# Fitting a nanobody to a rhodanese domain

The target is a rhodanese domain-containing protein, or possibly a single domain of it.

Target sequence: MSRIDRVLEAARRRYRRLAADQVPEAARRGAVLVDIRPQAQRAREGEVPGALVIERNVLEWRCDPTSDARLPQAVDDDVEWVILCSEGYTSSLAAASLLDLGLHRATDVVGGYRALAAGGVLAELGGAVGG

Starting nanobody (VHH) sequence: DVQLVESGGGLVQAGGSLRLSCAASGFTISNSVMYWGRQAPGKGREWVSGINTKFGDTLYASSVKGRFTISRDNAKNTLYLQMNNLKPEDTALYYCAKGSKQKRSRNPLRAMDYWGQGTQVTVSS

Backbone model:
Amino acid sequence: MSRIDRVLEAARRRYRRLAADQVPEAARRGAVLVDIRPQAQRAREGEVPGALVIERNVLEWRCDPTSDARLPQAVDDDVEWVILCSEGYTSSLAAASLLDLGLHRATDVVGGYRALAAGGVLAELGGAVGG
Amino acid sequence: DVQLVESGGGLVQAGGSLRLSCAASGFTISNSVMYWGRQAPGKGREWVSGINTKFGDTLYASSVKGRFTISRDNAKNTLYLQMNNLKPEDTALYYCAKGSKQKRSRNPLRAMDYWGQGTQVTVSS
């Protein structure tokens, strides 16, 4: 097992990940979907309807309710942040970093964007089929 | 002194449009999260929209998404709300507010430090 695999396993033990088919219900209950993929990757793979695009390098400042750079969605520590990357790896590290800030409802999606696309879930997000 | 002064309200027919303004003094909006809220007759206050004025990220209540647009002019220290396709349900006192850095607020209304007196919007059927 690589060192990064151990870090991923440790990160994932700190919270409960969402399966791709749980994401539409999370959106309905008010979870904030966040796509951390770089623009080039989103252009190749497709967008996530209803998700905010926040690149990984600024994520913590955007989600921290005590930061001047916070999103208007970042109202307190109880916001449910659902982090998406392409395949569900770096999103687990991102979720753990948000947990370190006290954002105890931060989570990510097993299999990331590709799992959402493969499961036909994207059509349930934002109403229209995204590109 | 922090002051927020709303203007641009009025009487409008259903389907019409209004543009609200919020002039801020005593602080600069350019590094703030700013919100619009409203209070209908006989009801509690309701959040409407929010914006991070530096980065432009926005938030809308589901009841207004697609019809209302929040914006700002940082040079004029002014927040705006463009309201299109107005409905009788939108009738309310509209106010702007400066966001708070509180950890325990679960509602954008609770995340507001200061708000103005408001401007009345009345939508006739």

The site consists mostly of loop residues between target P65 and D78, with R62 contributed by a helix. It presents backbone groups for hydrogen bonding, nonpolar side chains and several charges. Residues are numbered sequentially along each chain, not by an antibody scheme. Every structure and outcome here is computed, and none rests on a binding measurement.

Each trial changes the running best, which at first is the starting nanobody.

## Trial 1: G99→K

G99→K, in CDR3, gives a much poorer predicted binder. The glycine only grazes target R70, and the lysine variant cannot be placed reliably. A long, positive side chain may both crowd and repel that arginine.

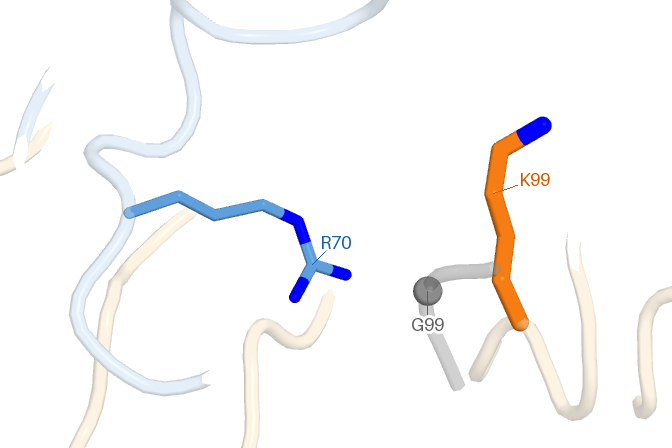
G99→K overlaid on the earlier pose near target R70, with the old side chain gray, the new one orange and target residues blue. The close-ups each come from a single predicted structure, whose polar contacts are dashed; the text counts only contacts that most of the models share.

## Trial 2: G50→A

G50→A, in CDR2, is far inferior by the score. Glycine makes marginal contact with target P72, and adding just a methyl group leaves the binding orientation uncertain. There may be no spare room here, or the backbone may need glycine's flexibility.

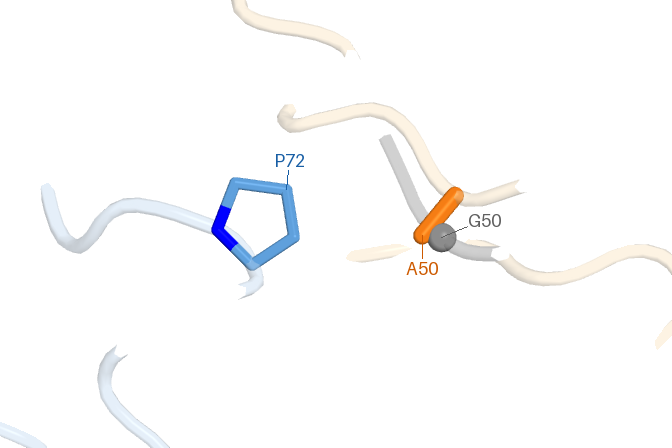
G50→A beside target P72.

## Trial 3: N52→Y

With N52→Y in CDR2, the nanobody is a much poorer predicted binder. Asparagine hydrogen-bonds to the backbone of target D68 and R70, whereas tyrosine yields no dependable complex. Its ring is probably too bulky to sit so near the target's main chain.

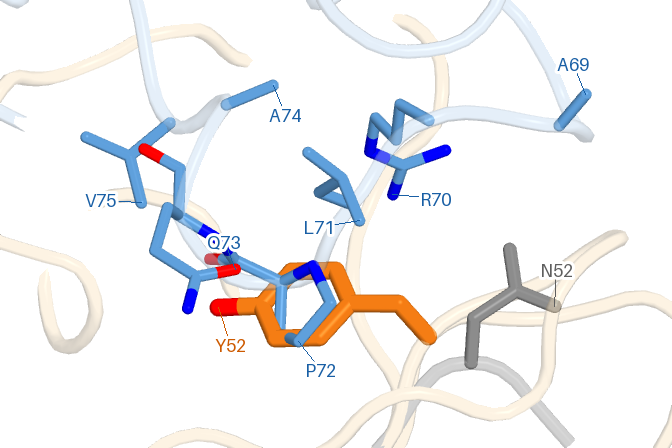
N52→Y overlaid on the earlier pose, along target A69 to V75.

## Trial 4: Y35→M + S105→N

Y35→M + S105→N is far inferior by the score. In CDR1, Y35 hydrogen-bonds to the backbone of target P72, while S105 in CDR3 only brushes target V75 and D76. The variant has no trustworthy pose. Losing the tyrosine hydroxyl is a plausible cause, but the two effects cannot be separated.

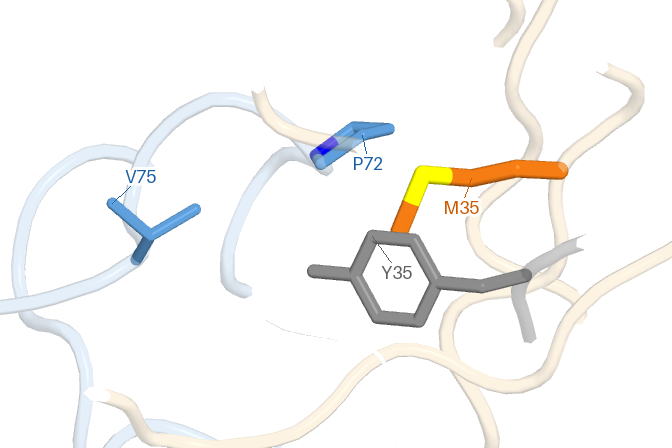
Y35→M near target P72 and V75.

## Trial 5: G99→E

G99→E makes a much poorer predicted binder. Glutamate might seem a natural partner for target R70, which the glycine skims, yet no reliable complex emerges. Since both charges fail at this position, size or backbone geometry is the likelier constraint.

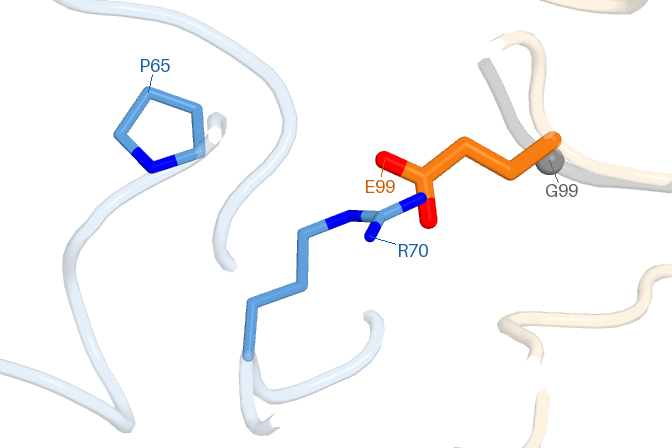
G99→E overlaid on the earlier pose, with target P65 and R70.

## Trial 6: N52→Q

N52→Q gives a better predicted binder and becomes the running best. Glutamine keeps the hydrogen bond to the backbone of target D68 but gives up the one to R70, which gains a bond from the backbone of binder G99. Lengthening the side chain by one methylene while keeping the amide may let the neighboring loops settle more favorably.

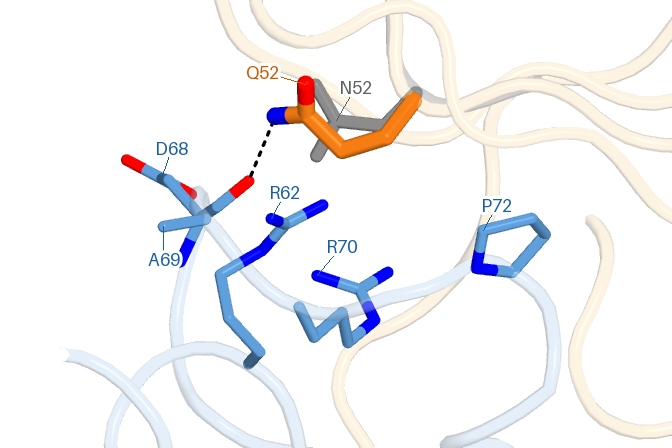
N52→Q among target R62, D68, A69, R70 and P72.

## Trial 7: V33→Y

V33→Y, in CDR1, is far inferior by the score. Like valine, tyrosine rests against target R70 and P72, and it adds a hydrogen bond to the R70 backbone. However, the nanobody shifts. Despite new contacts from binder Q52, D57 and K101, the hydrogen bonds of binder Y35, Q52 and G99 disappear. The ring appears to gain its own contacts at its neighbors' expense.

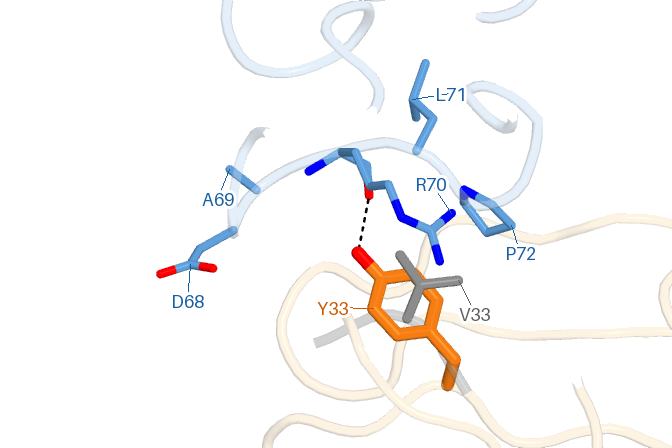
V33→Y against target D68 to P72.

## Trial 8: T58→Y

T58→Y, in CDR2, produces a much poorer predicted binder. The threonine's backbone hydrogen-bonds to target Q73, and with tyrosine the placement becomes uncertain. Even a main-chain contact can depend on the side chain, and a large ring may obstruct the approach.

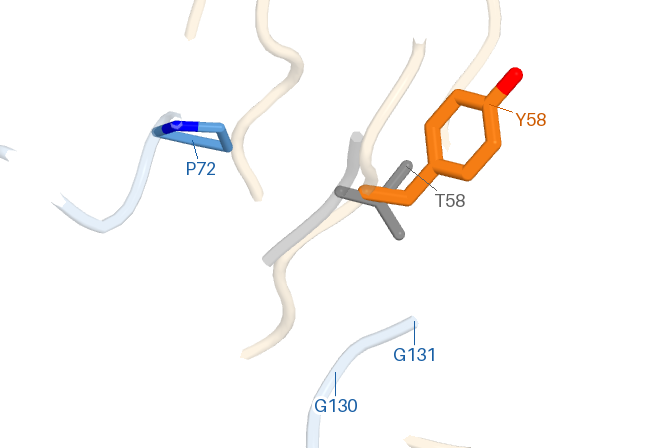
T58→Y overlaid on the earlier pose, near target P72, G130 and G131.

## Trial 9: T58→I

T58→I is inferior by the score. The backbone bond to target Q73 gives way to faint contact with P72 and Q73, and binder K103 leaves target T66. Isoleucine branches as threonine does, which may explain why it costs less than tyrosine, but it is larger than threonine and lacks its hydroxyl.

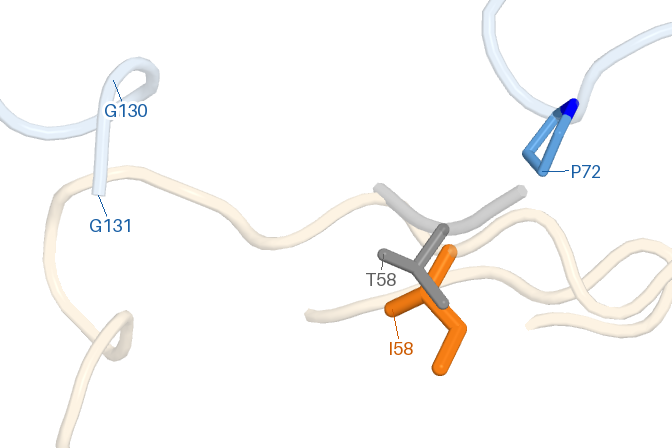
T58→I near target P72, G130 and G131.

## Trial 10: R106→S

R106→S, in CDR3, is about equal by the score and is not carried forward. Arginine has no consistent target contact in this comparison, while serine bonds through its backbone to target D76, and binder Y35 gains packing against target P72. These additions bring no clear benefit, and the arginine side chain seems dispensable.

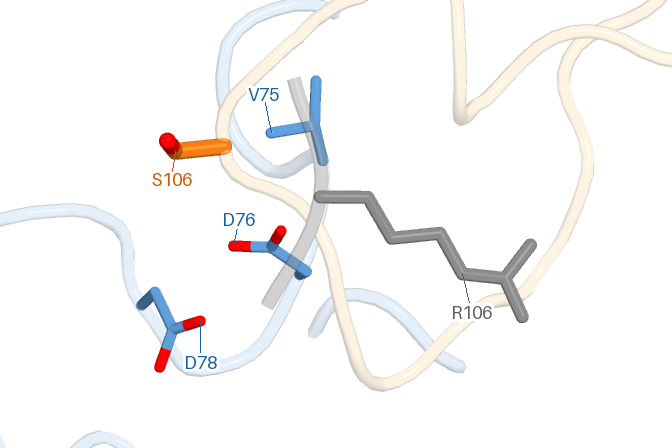
R106→S near target V75, D76 and D78, with the old binder overlaid on the new pose.

## Trial 11: D57→N + S105→A

D57→N + S105→A is superior by the score, and both changes enter the running best. In CDR2, position 57 loses its salt bridge to target R62 but still lies against L71. In CDR3, position 105 trades glancing contacts with target D76 and D78 for packing against V75. Binder P108 also meets V75 and binder Y35 packs against target P72, while binder K103 loses target T66.

Added nonpolar contact may outweigh the lost charge pair, although neither change can be credited alone.

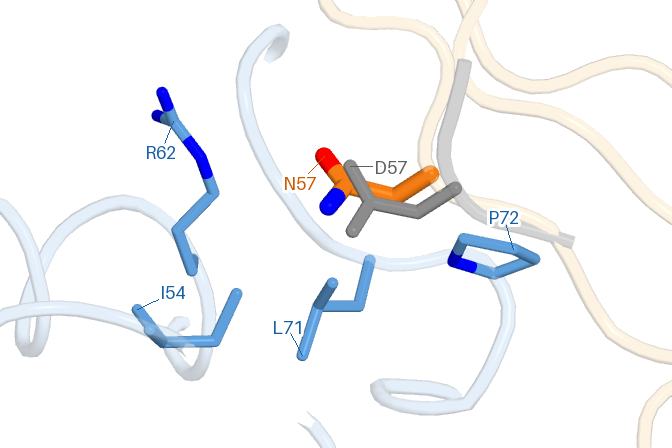
D57→N with target I54, R62, L71 and P72.

## Trial 12: Y35→H

Y35→H yields a much poorer predicted binder. Tyrosine both lies against target P72 and bonds to its backbone, and the histidine variant finds no convincing orientation. Histidine is also aromatic and polar, but is probably too short to do both jobs.

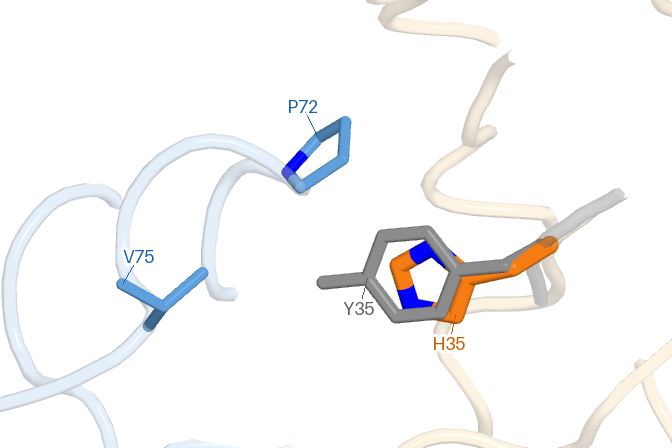
Y35→H overlaid on the earlier pose, beside target P72 and V75.

## Trial 13: R110→Y

R110→Y, in CDR3, makes a better predicted binder and is carried forward. Neither residue touches the target consistently, but contacts elsewhere in CDR3 rearrange. Binder R104 now packs against target P65 and D76, while binder K103, A105 and R106 lose contacts with target D77, V75 and D76, respectively. The effect may act through loop shape, as the contacts alone do not explain it.

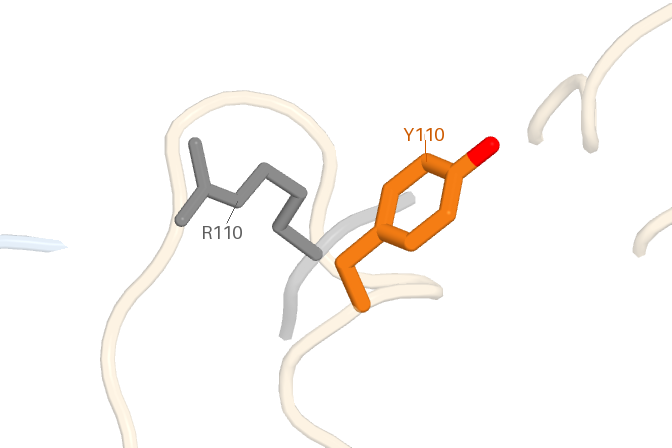
R110→Y, with no target residue near enough to draw.

## Trial 14: S100→G + R104→W

S100→G + R104→W, both in CDR3, is far inferior by the score. In the running best, the S100 backbone bonds to target R70, and R104 lies against target P65 and D76. The variant cannot be positioned with confidence. Glycine may loosen the loop, tryptophan may fit badly where a flexible chain lay, or both.

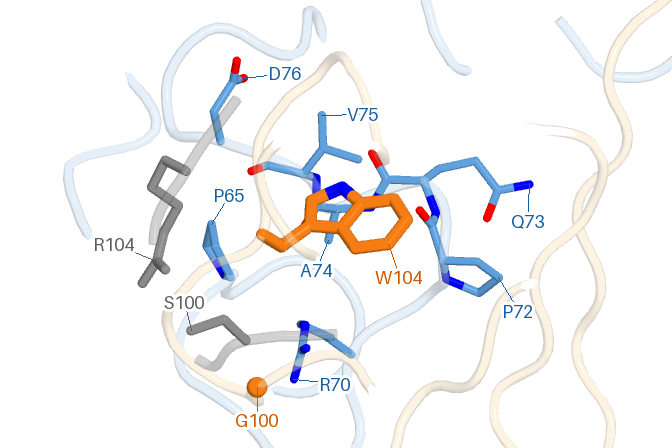
S100→G + R104→W overlaid on the earlier pose, with target residues including P65, R70 and D76.

## Trial 15: Y35→T + F55→I

Y35→T + F55→I gives a much poorer predicted binder. The changes remove two rings: Y35 at target P72, and F55 of CDR2 against target R62 and A69. No reliable pose remains. The shorter, branched replacements probably cover these surfaces poorly, though their separate costs are unknown.

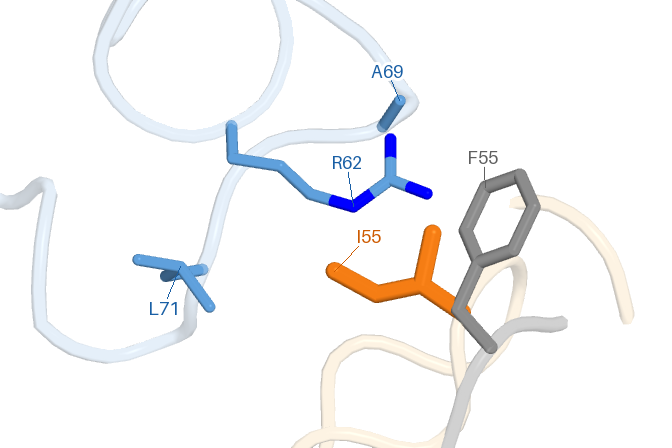
F55→I overlaid on the earlier pose, near target R62, A69 and L71.

## Trial 16: S100→Q + K101→H

S100→Q + K101→H, in CDR3, is far inferior by the score. Position 100 keeps its backbone bond to target R70. Histidine still touches target T66, but replaces lysine's packing and salt bridge at D68 with hydrogen bonds to D68 and R70. Binder R104 loses its packing, while binder A105 and R106 gain contacts. Losing the charge pair may be costly, but glutamine could also contribute.

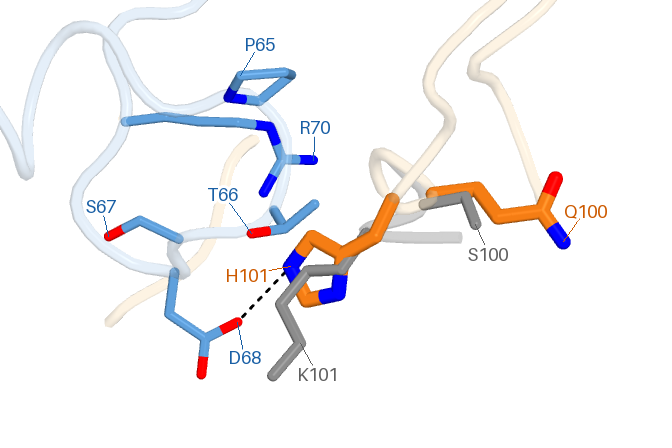
S100→Q + K101→H facing target P65 to D68 and R70.

## Trial 17: Q52→V

With Q52→V, the nanobody is a much poorer predicted binder. Glutamine bonds to the backbone of target D68 and rests against A69, whereas valine leaves the complex ill-defined. Its side chain cannot hydrogen-bond. Together with the tyrosine result, this suggests that the position needs a slender amide.

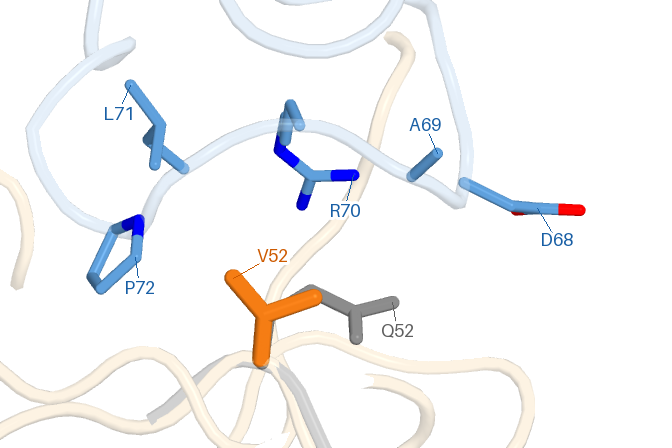
Q52→V overlaid on the earlier pose, along target D68 to P72.

## Trial 18: V33→I

V33→I is far inferior by the score. Isoleucine preserves the packing against target R70 and P72, but binder Y35 loses both its hydrogen bond and its packing at P72, and binder Q52 shifts its packing from target A69 to P72. As with tyrosine at position 33, extra bulk seems to dislodge Y35, here with only one added carbon.

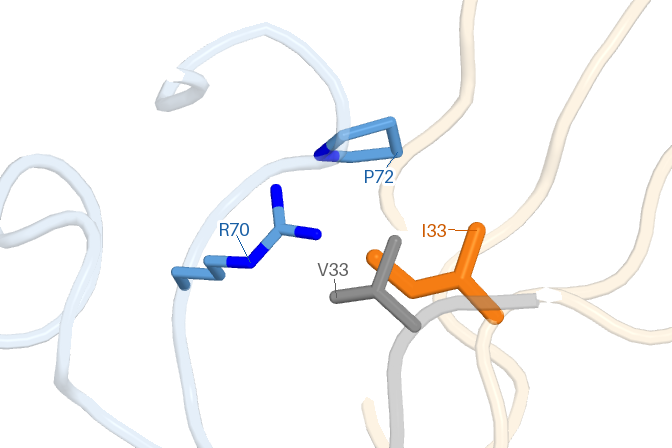
V33→I against target R70 and P72.

## The final design and what the target favors

The best design comes from trial 13 and carries N52→Q + D57→N + S105→A + R110→Y. It is a much better predicted binder than the start, and its interface is modelled with confidence.

Final sequence: DVQLVESGGGLVQAGGSLRLSCAASGFTISNSVMYWGRQAPGKGREWVSGIQTKFGNTLYASSVKGRFTISRDNAKNTLYLQMNNLKPEDTALYYCAKGSKQKRARNPLYAMDYWGQGTQVTVSS

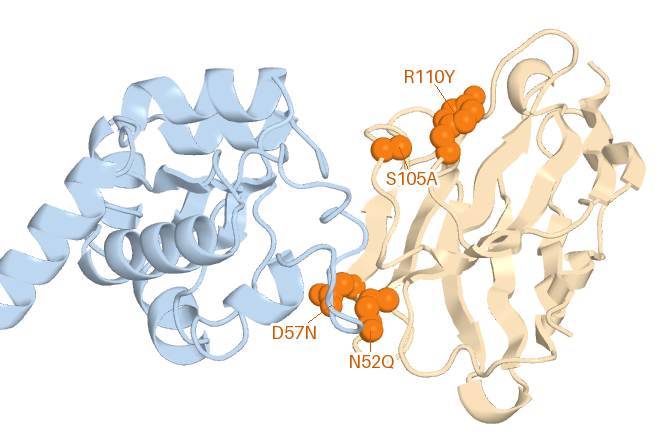
The final complex, with the target pale blue, the binder pale orange and side chains that differ from the start as orange spheres.

The predictions favor a binder that fits closely around target D68 to Q73 and hydrogen-bonds to that loop's backbone. On the binder, this means valine at 33, tyrosine at 35 and an amide at 52, preferably glutamine. The backbones of binder T58 and S100 add hydrogen bonds, and L59, which is never varied, covers target P72 and Q73.

Around this core, the favored design sets aromatic F55 against target R62 and A69, positive K101 against target D68, the long chain of R104 against target P65 and D76, and P108 against target V75. It also has neutral N57 and small A105. These preferences are less certain, because P108 is untested and the others change only in pairs. Tyrosine is favored over arginine at binder position 110, apparently indirectly.

Above all, the predictions favor leaving the binder's core uncrowded: keep glycine at 50 and 99, avoid larger side chains at 33 and 58, and avoid giving up the tyrosine at 35 or the amide at 52.